Mutating a nanobody against a Paenibacillus carrier domain-containing protein

The target is a carrier domain-containing protein from Paenibacillus: MNKFELVQSIISKIMNVPVEKVTLESVKSDFEHWDSLNQLNLVMELEAIFNVSIPIDEIANIDSVESILHILNSIHN

The starting nanobody, numbered sequentially like the target, is: AVQLQASGGGFVQPGGSLRLSCAASGFTFSSYGMGWFRQAPGKEREFVSYINWDGTRTYYEDSVKGRFTISRDNSKNTVYLQMNSLRAEDTATYYCAAIVRNVYGVGLTLYWGQGTQVTVSS

Predicted structure:
């Protein structure tokens, strides 16, 4: 699976929406259940699945599928 | 058995400060992330702050960022929440929790402590 498909699956499960509802254009406000606890849940899942540590200052920038992919692409060291 | 005891709540004027403590026992404290949550009357319990097992990573809910600071002392099995510039909307019962990523599937498991009341009123 590519990075988008993995991110799509994670968001679908955490936000309790069908996977097809999560697109490259999806933003935080599109999801009723994207609250502060699920933000923490999302960060922990992204770190586990992609085997990365997301810098604290980047966590605040997670507000969309695009922002997640940008962060993941920038961390790959 | 996991035991978490929050303390340090009280009455304070707007703009004031409080420091909450949560003493932990019954588990290996230094292996777990810890969080603070709060619940105002008639509302769902909401996330406030998180600190990972060794204290190197912290997260804050947007409305408290810059005013609240989470910290931990693993030698004392205690997590803290320093609350500055308190506002009326910070009035709530505050709870600490041990937070574990689920082994199977997606999600978090929370082990809750007793709450401590924070009341911000002029």
């Amino acid at each position: 699976m590519n990075k988008f498909e993995l991110v799509q699956s994670i968001i679908s499960k955490i936000m309790n929406v069908p996977v097809e509802k999560v697109t490259l254009e999806s933003v935080k406000s599109d999801f009723e259940h994207w609250d502060s606890l699920n933000q923490l849940n999302l960060v922990m899942e992204l770190e586990a699945i992609f085997n990365v540590s997301i810098p604290i200052d980047e966590i605040a920038n997670i507000d969309s599928v695009e922002s997640i992919l940008h962060i993941l692409n920038s961390i790959h060291n | 058995a996991v035991q978490l005891q929050a303390s340090g709540g009280g009455f304070v004027q707007p703009g004031g400060s409080l420091r909450l403590s949560c003493a932990a026992s019954g588990f290996t404290f230094s292996s777990y992330g810890m969080g603070w949550f709060r619940q105002a009357p008639g509302k769902e319990r909401e996330f406030v702050s998180y600190i990972n097992w060794d204290g190197t990573r912290t997260y804050y809910e947007d409305s408290v960022k810059g005013r609240f600071t989470i910290s931990r002392d693993n030698s004392k099995n205690t997590v803290y929440l320093q609350m500055n510039s308190l506002r009326a909307e910070d009035t709530a019962t505050y709870y600490c929790a041990a937070i574990v990523r689920n082994v199977y599937g997606v999600g978090l498991t929370l082990y809750w402590g007793q709450g401590t009341q924070v009341t911000v009123s002029s």

Every structure and binding effect described here is computed rather than measured.

1. Binder Tyr59, in CDR2, rests against target Leu40 and Ile59. Is the Y59N variant worth synthesizing if the goal is tighter binding? Result: No, it is predicted to bind worse. No reliable bound arrangement emerges. Asparagine is probably too small and polar to cover these hydrophobic target residues, and the starting design stays.

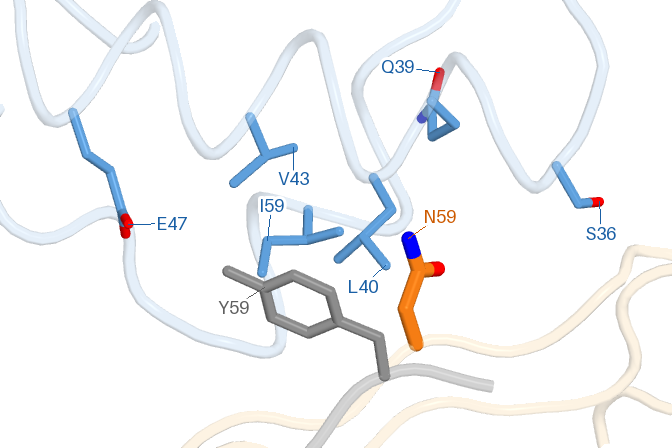
Y59N near target Leu40, Val43 and Ile59, with the old side chain gray, the new one orange and target residues blue. These views use one predicted model apiece and draw its polar contacts as dashes; the text counts only contacts that most of the models share.

2. Binder Arg57, in CDR2, forms a salt bridge with target Glu47, hydrogen bonds to the backbone of target Ile54 and touches target Ile56. Is R57Q enhancing, neutral or detrimental for affinity? Result: Detrimental, by prediction. The variant cannot be placed on the target with certainty. In these surroundings, losing the charge pair may cost more than neutral glutamine can recover.

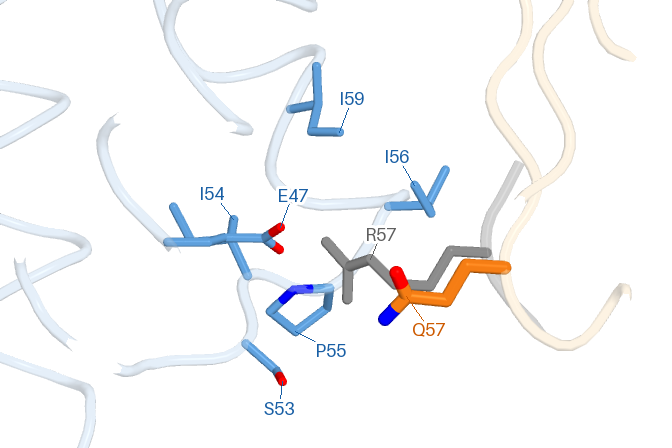
R57Q beside target Glu47, Ile54 and Ile56.

3. Binder Val106, in CDR3, sits against target Lys13, Ile14 and Glu45. Does V106E rate as better, worse or a tie? Result: Worse, as computed. Its docking is uncertain. Although glutamate could in principle pair with target Lys13, it would also put a negative charge beside target Glu45 and give up a nonpolar contact with target Ile14.

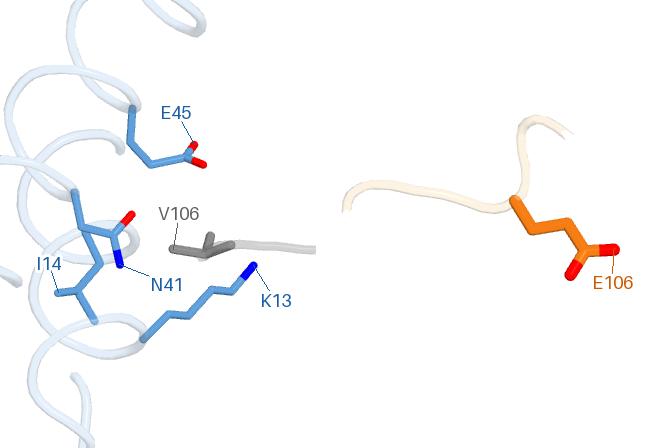
V106E laid onto the earlier design's pose, with target Lys13, Ile14, Asn41 and Glu45.

4. Y59R replaces the binder tyrosine that covers target Leu40 and Ile59. Relative to the best design so far, should it raise or lower binding? Result: It is expected to lower it. No dependable complex is found. Arginine has the length that asparagine lacks, but its charged tip seems a poor partner for this greasy patch.

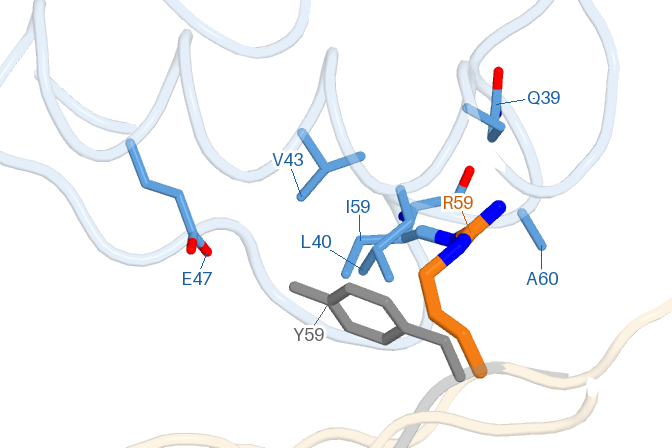
Y59R near target Gln39, Leu40, Glu47 and Ile59.

5. This design combines T58W and Y59I in CDR2 with G105Y in CDR3. Binder Thr58 grazes target Ile56, binder Tyr59 lies on target Leu40 and Ile59, and binder Gly105 brushes target Glu45. Is the combination worth making for tighter binding? Result: Yes, it is predicted to bind better, and all three mutations carry forward. Binder Trp58 now presses against target Ile56, binder Ile59 keeps the tyrosine's partners, and binder Tyr105 makes no lasting contact. Better hydrophobic packing in CDR2 is a plausible reason, though this design alone cannot divide the credit.

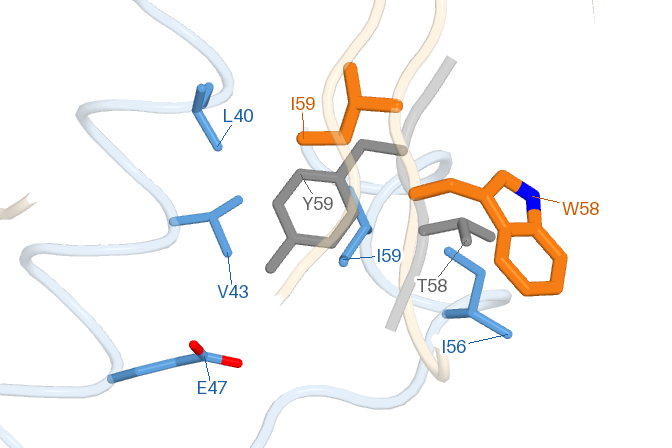
Y59I and T58W with target Leu40, Val43, Ile56 and Ile59.

6. Binder Arg57 bonds to target Glu47 and the Ile54 backbone, binder Ile59 meets target Leu40 and Ile59, and binder Leu108, in CDR3, lies across target Leu40, Asn41 and Met44. Are R57Y, I59Y and L108A together enhancing, neutral or detrimental? Result: Strongly detrimental to predicted affinity. The binding mode is unresolved. The mutations remove a charge pair, add bulky rings and shorten a hydrophobic side chain, and any of these could contribute.

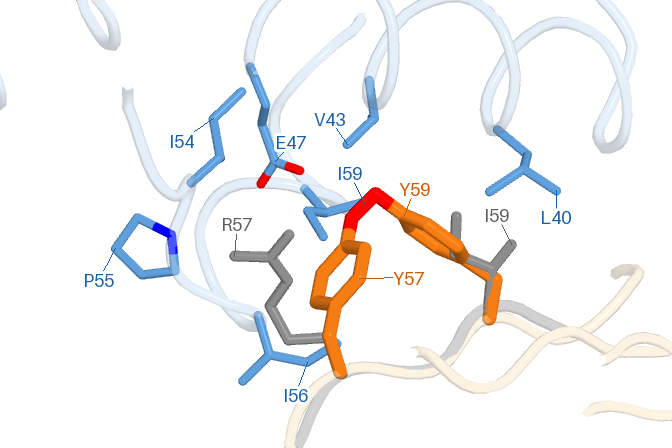
R57Y and I59Y overlaid on the earlier design's pose, near target Leu40, Glu47, Ile54 and Ile59.

7. Binder Arg101, in CDR3, runs along target Met44, Glu45 and Ala48 and forms a salt bridge with that glutamate. Is R101K better, worse or a tie? Result: Worse in the prediction, so arginine stays. Lysine keeps the salt bridge and the contacts with target Met44 and Glu45, but no longer lies against Ala48. Charge alone appears insufficient, and arginine's longer reach and broad, flat end probably cover this helix better.

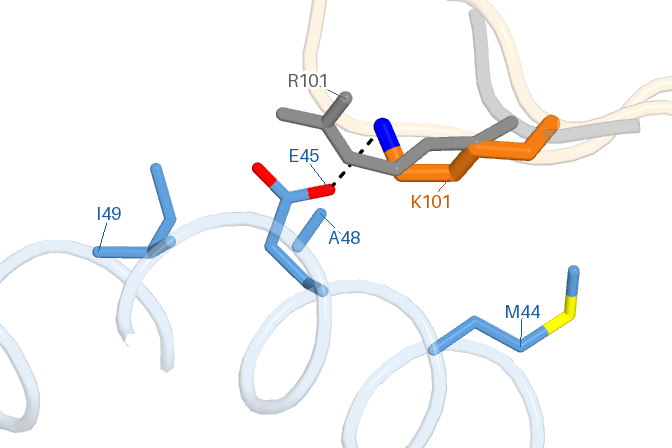
R101K beside target Met44, Glu45 and Ala48.

8. Binder Arg57, now followed by Trp58 and Ile59, pairs with target Glu47 and hydrogen bonds to the target Ile54 backbone. Would R57Q raise or lower binding relative to the best design so far? Result: It is predicted to raise it greatly, and Gln57 is kept. Glutamine hydrogen bonds to both of arginine's partners and also leans on target Ile59, while binder Ile59 gains a contact with target Gln39. The same mutation loses in design 2, so its value depends on the mutations from design 5. Perhaps the shorter side chain lets the remodelled CDR2 settle more closely.

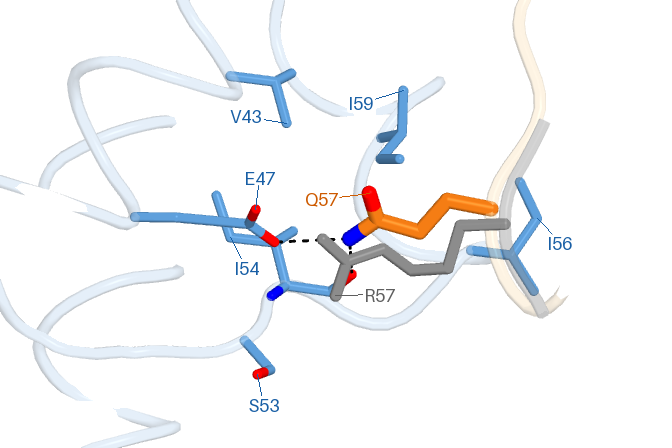
R57Q with target Val43, Glu47, Ile54 and Ile59.

9. Binder Trp58 lies against target Ile56, and W58T restores the starting residue. Is this variant worth synthesizing for tighter binding? Result: No, it is expected to bind far worse. Threonine hardly reaches target Ile56, and binder Ile59 loses its contact with target Gln39. This single mutation shows that tryptophan matters here, probably both by covering a hydrophobic side chain and by helping to position its neighbour.

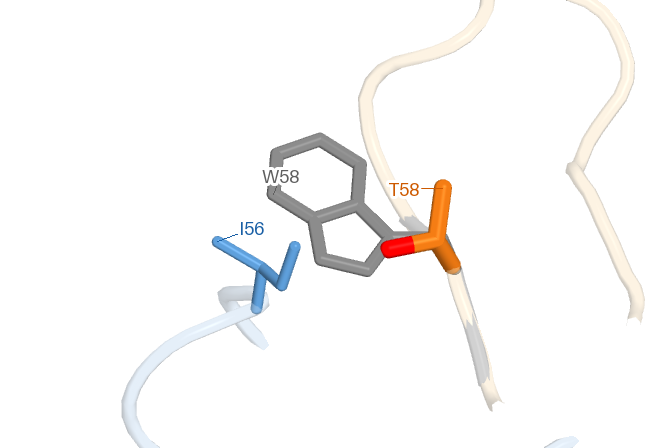
W58T next to target Ile56.

10. Binder Gln57 hydrogen bonds to target Glu47 and the Ile54 backbone and touches target Ile59. In CDR3, binder Val106 contacts target Lys13, Ile14 and Glu45, while binder Gly107 skims target Asn41 and Glu45. Are Q57F, V106G and G107V together enhancing, neutral or detrimental? Result: Highly detrimental, as modelled. There is no trustworthy bound structure to inspect. Phenylalanine cannot make glutamine's hydrogen bonds, glycine gives up valine's packing, and a side chain at 107 may crowd the loop, but these effects cannot be separated.

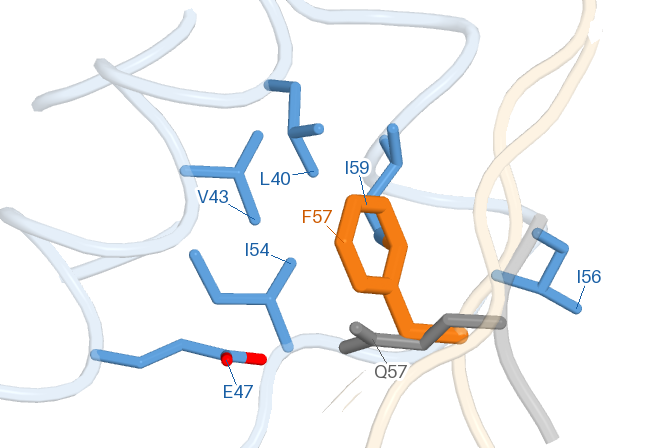
Q57F among target Glu47, Ile54, Ile56 and Ile59.

11. Binder Trp58 covers target Ile56, binder Arg101 pairs with target Glu45 while touching target Met44 and Ala48, and binder Val106 meets target Lys13, Ile14 and Glu45. Is a design with W58Y, R101Y and V106A better, worse or a tie? Result: Far worse, by computation. Its position on the target is unclear. Losing the salt bridge while shrinking two hydrophobic side chains could explain the drop, although no one mutation can be blamed.

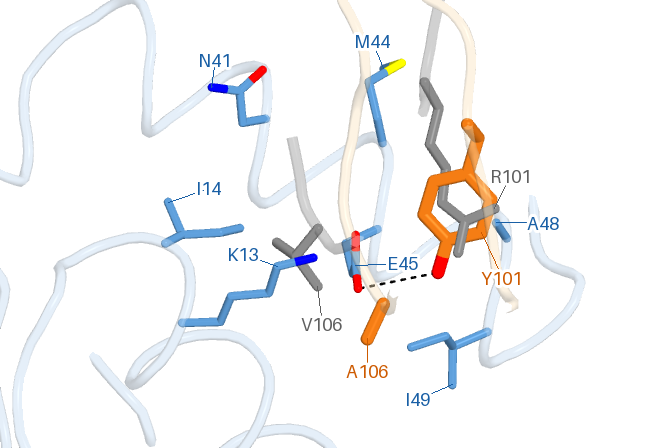
R101Y and V106A with target Lys13, Ile14, Met44, Glu45 and Ala48.

12. Q57M, V106R and G107N replace the binder glutamine that engages target Glu47, Ile54 and Ile59, the valine against target Lys13, Ile14 and Glu45, and the glycine near target Asn41 and Glu45. Should they raise or lower binding? Result: They are predicted to lower it sharply. The modelling settles on no clear complex. Methionine lacks glutamine's amide, arginine may be repelled by target Lys13, and asparagine may not fit where glycine does. Each remains only a possible cause.

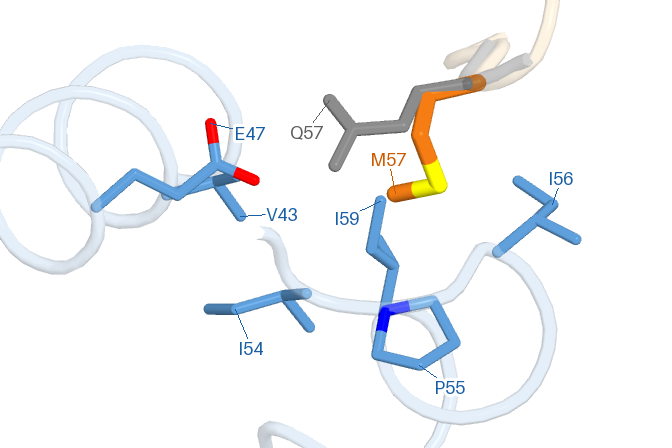
Q57M placed on the earlier design's pose, near target Glu47, Ile54 and Ile59.

13. Binder Ile59 nestles among target Gln39, Leu40 and Ile59. Is I59R worth making if tighter binding is the aim? Result: No, its predicted binding is far worse. Of those partners, arginine keeps only target Ile59. The hydrogen bonds from binder Gln57 to target Glu47 and from the binder Tyr60 backbone to target Ser36 also disappear, as does the contact of binder Ile99 with target Leu40. A long, charged side chain here seems to unseat the surrounding interface.

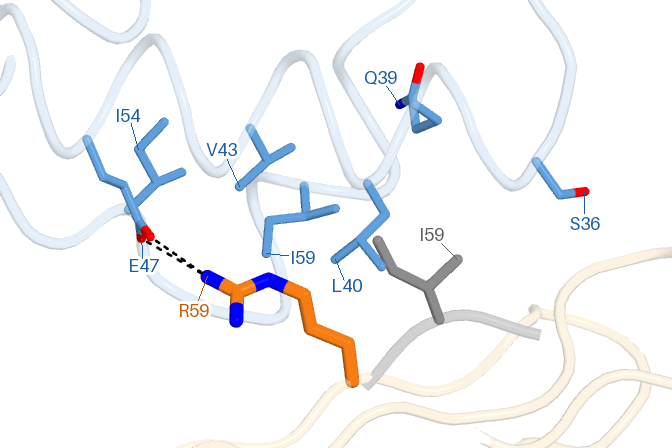
I59R with target Ser36, Gln39, Leu40, Glu47 and Ile59.

14. Binder Tyr50, in CDR2, leans on target Leu40. Is Y50R enhancing, neutral or detrimental? Result: Severely detrimental to computed affinity. No convincing placement is found. Target Leu40 is also contacted by binder Ile59, Ile99 and Leu108, so arginine would probably bring an unpaired charge into a hydrophobic cluster.

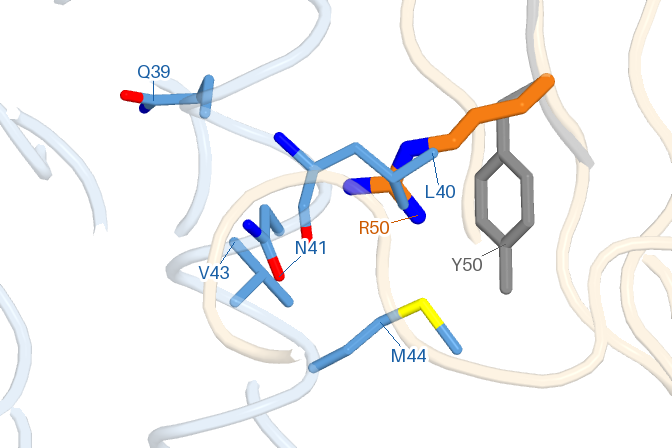
Y50R superimposed on the earlier design's pose, with target Leu40, Val43 and Met44.

15. Binder Thr56, in CDR2, makes only glancing contact with target Ile56. Is T56M better, worse or a tie? Result: A predicted tie, and threonine stays. Methionine engages target Ile56 just as faintly. Added hydrophobicity apparently brings little when the side chain remains at the margin of the interface.

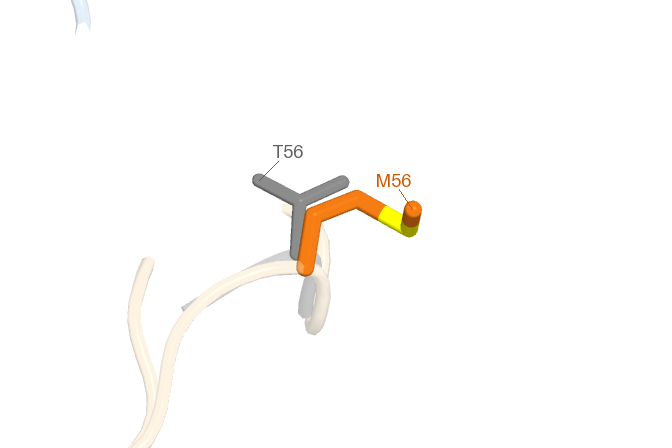
T56M, with no target residue close enough to be drawn.

16. Binder Ile59 contacts target Gln39, Leu40 and Ile59, and I59Y brings back the starting tyrosine. Would it raise or lower binding against the best design so far? Result: It is expected to lower it greatly. Tyrosine touches target Gln39 and Ile59 but misses Leu40. Binder Phe47 picks up target Leu40, yet binder Ile99 loses it, binder Gln57 leaves target Ile59, and the binder Tyr60 backbone no longer bonds to target Ser36. With Gln57 and Trp58 beside it, compact isoleucine seems to allow a closer fit than the ring does.

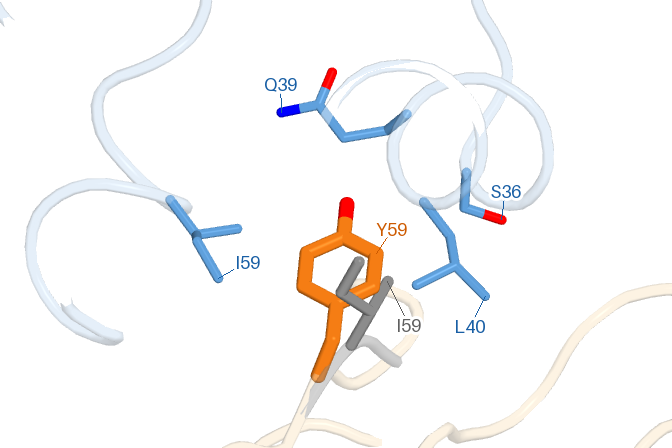
I59Y beside target Ser36, Gln39, Leu40 and Ile59.

17. Binder Leu110, in CDR3, has no persistent contact with the target. Is the L110Y variant worth synthesizing for tighter binding? Result: Yes, it is predicted to bind better, and the mutation is kept. Tyrosine only brushes target Leu37, so the contacts do not readily explain the gain.

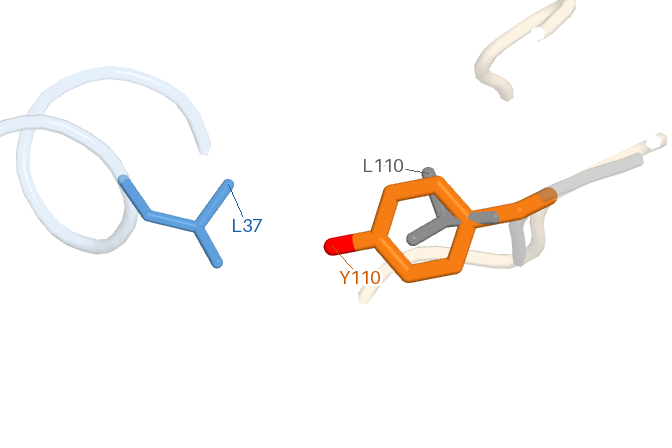
L110Y near target Leu37.

The best design overall is design 17, which carries R57Q, T58W, Y59I, G105Y and L110Y. It has a well-defined modelled interface and is predicted to bind far better than the starting nanobody.

Its sequence is: AVQLQASGGGFVQPGGSLRLSCAASGFTFSSYGMGWFRQAPGKEREFVSYINWDGTQWIYEDSVKGRFTISRDNSKNTVYLQMNSLRAEDTATYYCAAIVRNVYYVGLTYYWGQGTQVTVSS

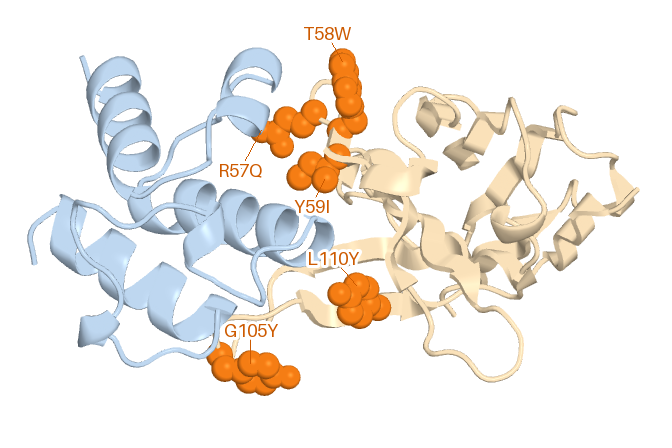
The whole final complex, with the target pale blue, the binder pale orange and the side chains that differ from the start as orange spheres.

What does this target want from a binder? The predictions favor close hydrophobic cover of target Leu40, Ile56 and Ile59. Binder Tyr50, Ile59, Ile99 and Leu108 gather around target Leu40, and the large ring of binder Trp58 serves target Ile56 far better than threonine. Binder position 59 does best with a compact, branched, nonpolar side chain. Nearby, binder Phe47 rests on target Ser36 and Leu37, and the binder Tyr60 backbone hydrogen bonds to target Ser36.

The two target glutamates favor different partners. Target Glu45 is best served by arginine at binder position 101, with the small, nonpolar binder Val106 alongside. Target Glu47 and the Ile54 backbone favor glutamine at binder position 57, but only once the mutations of design 5 are present. Tyrosine is favored at binder position 110 for unclear reasons, while binder Tyr105 is never tested alone.

The predictions argue against arginine at binder positions 50 and 59, asparagine or a return to tyrosine at 59, glutamate at 106, and even the conservative change to lysine at 101. Designs that shrink binder Val106 or Leu108, replace Gly107, or put an aromatic or nonpolar residue at 57 also fare poorly, although those mutations appear only in combinations.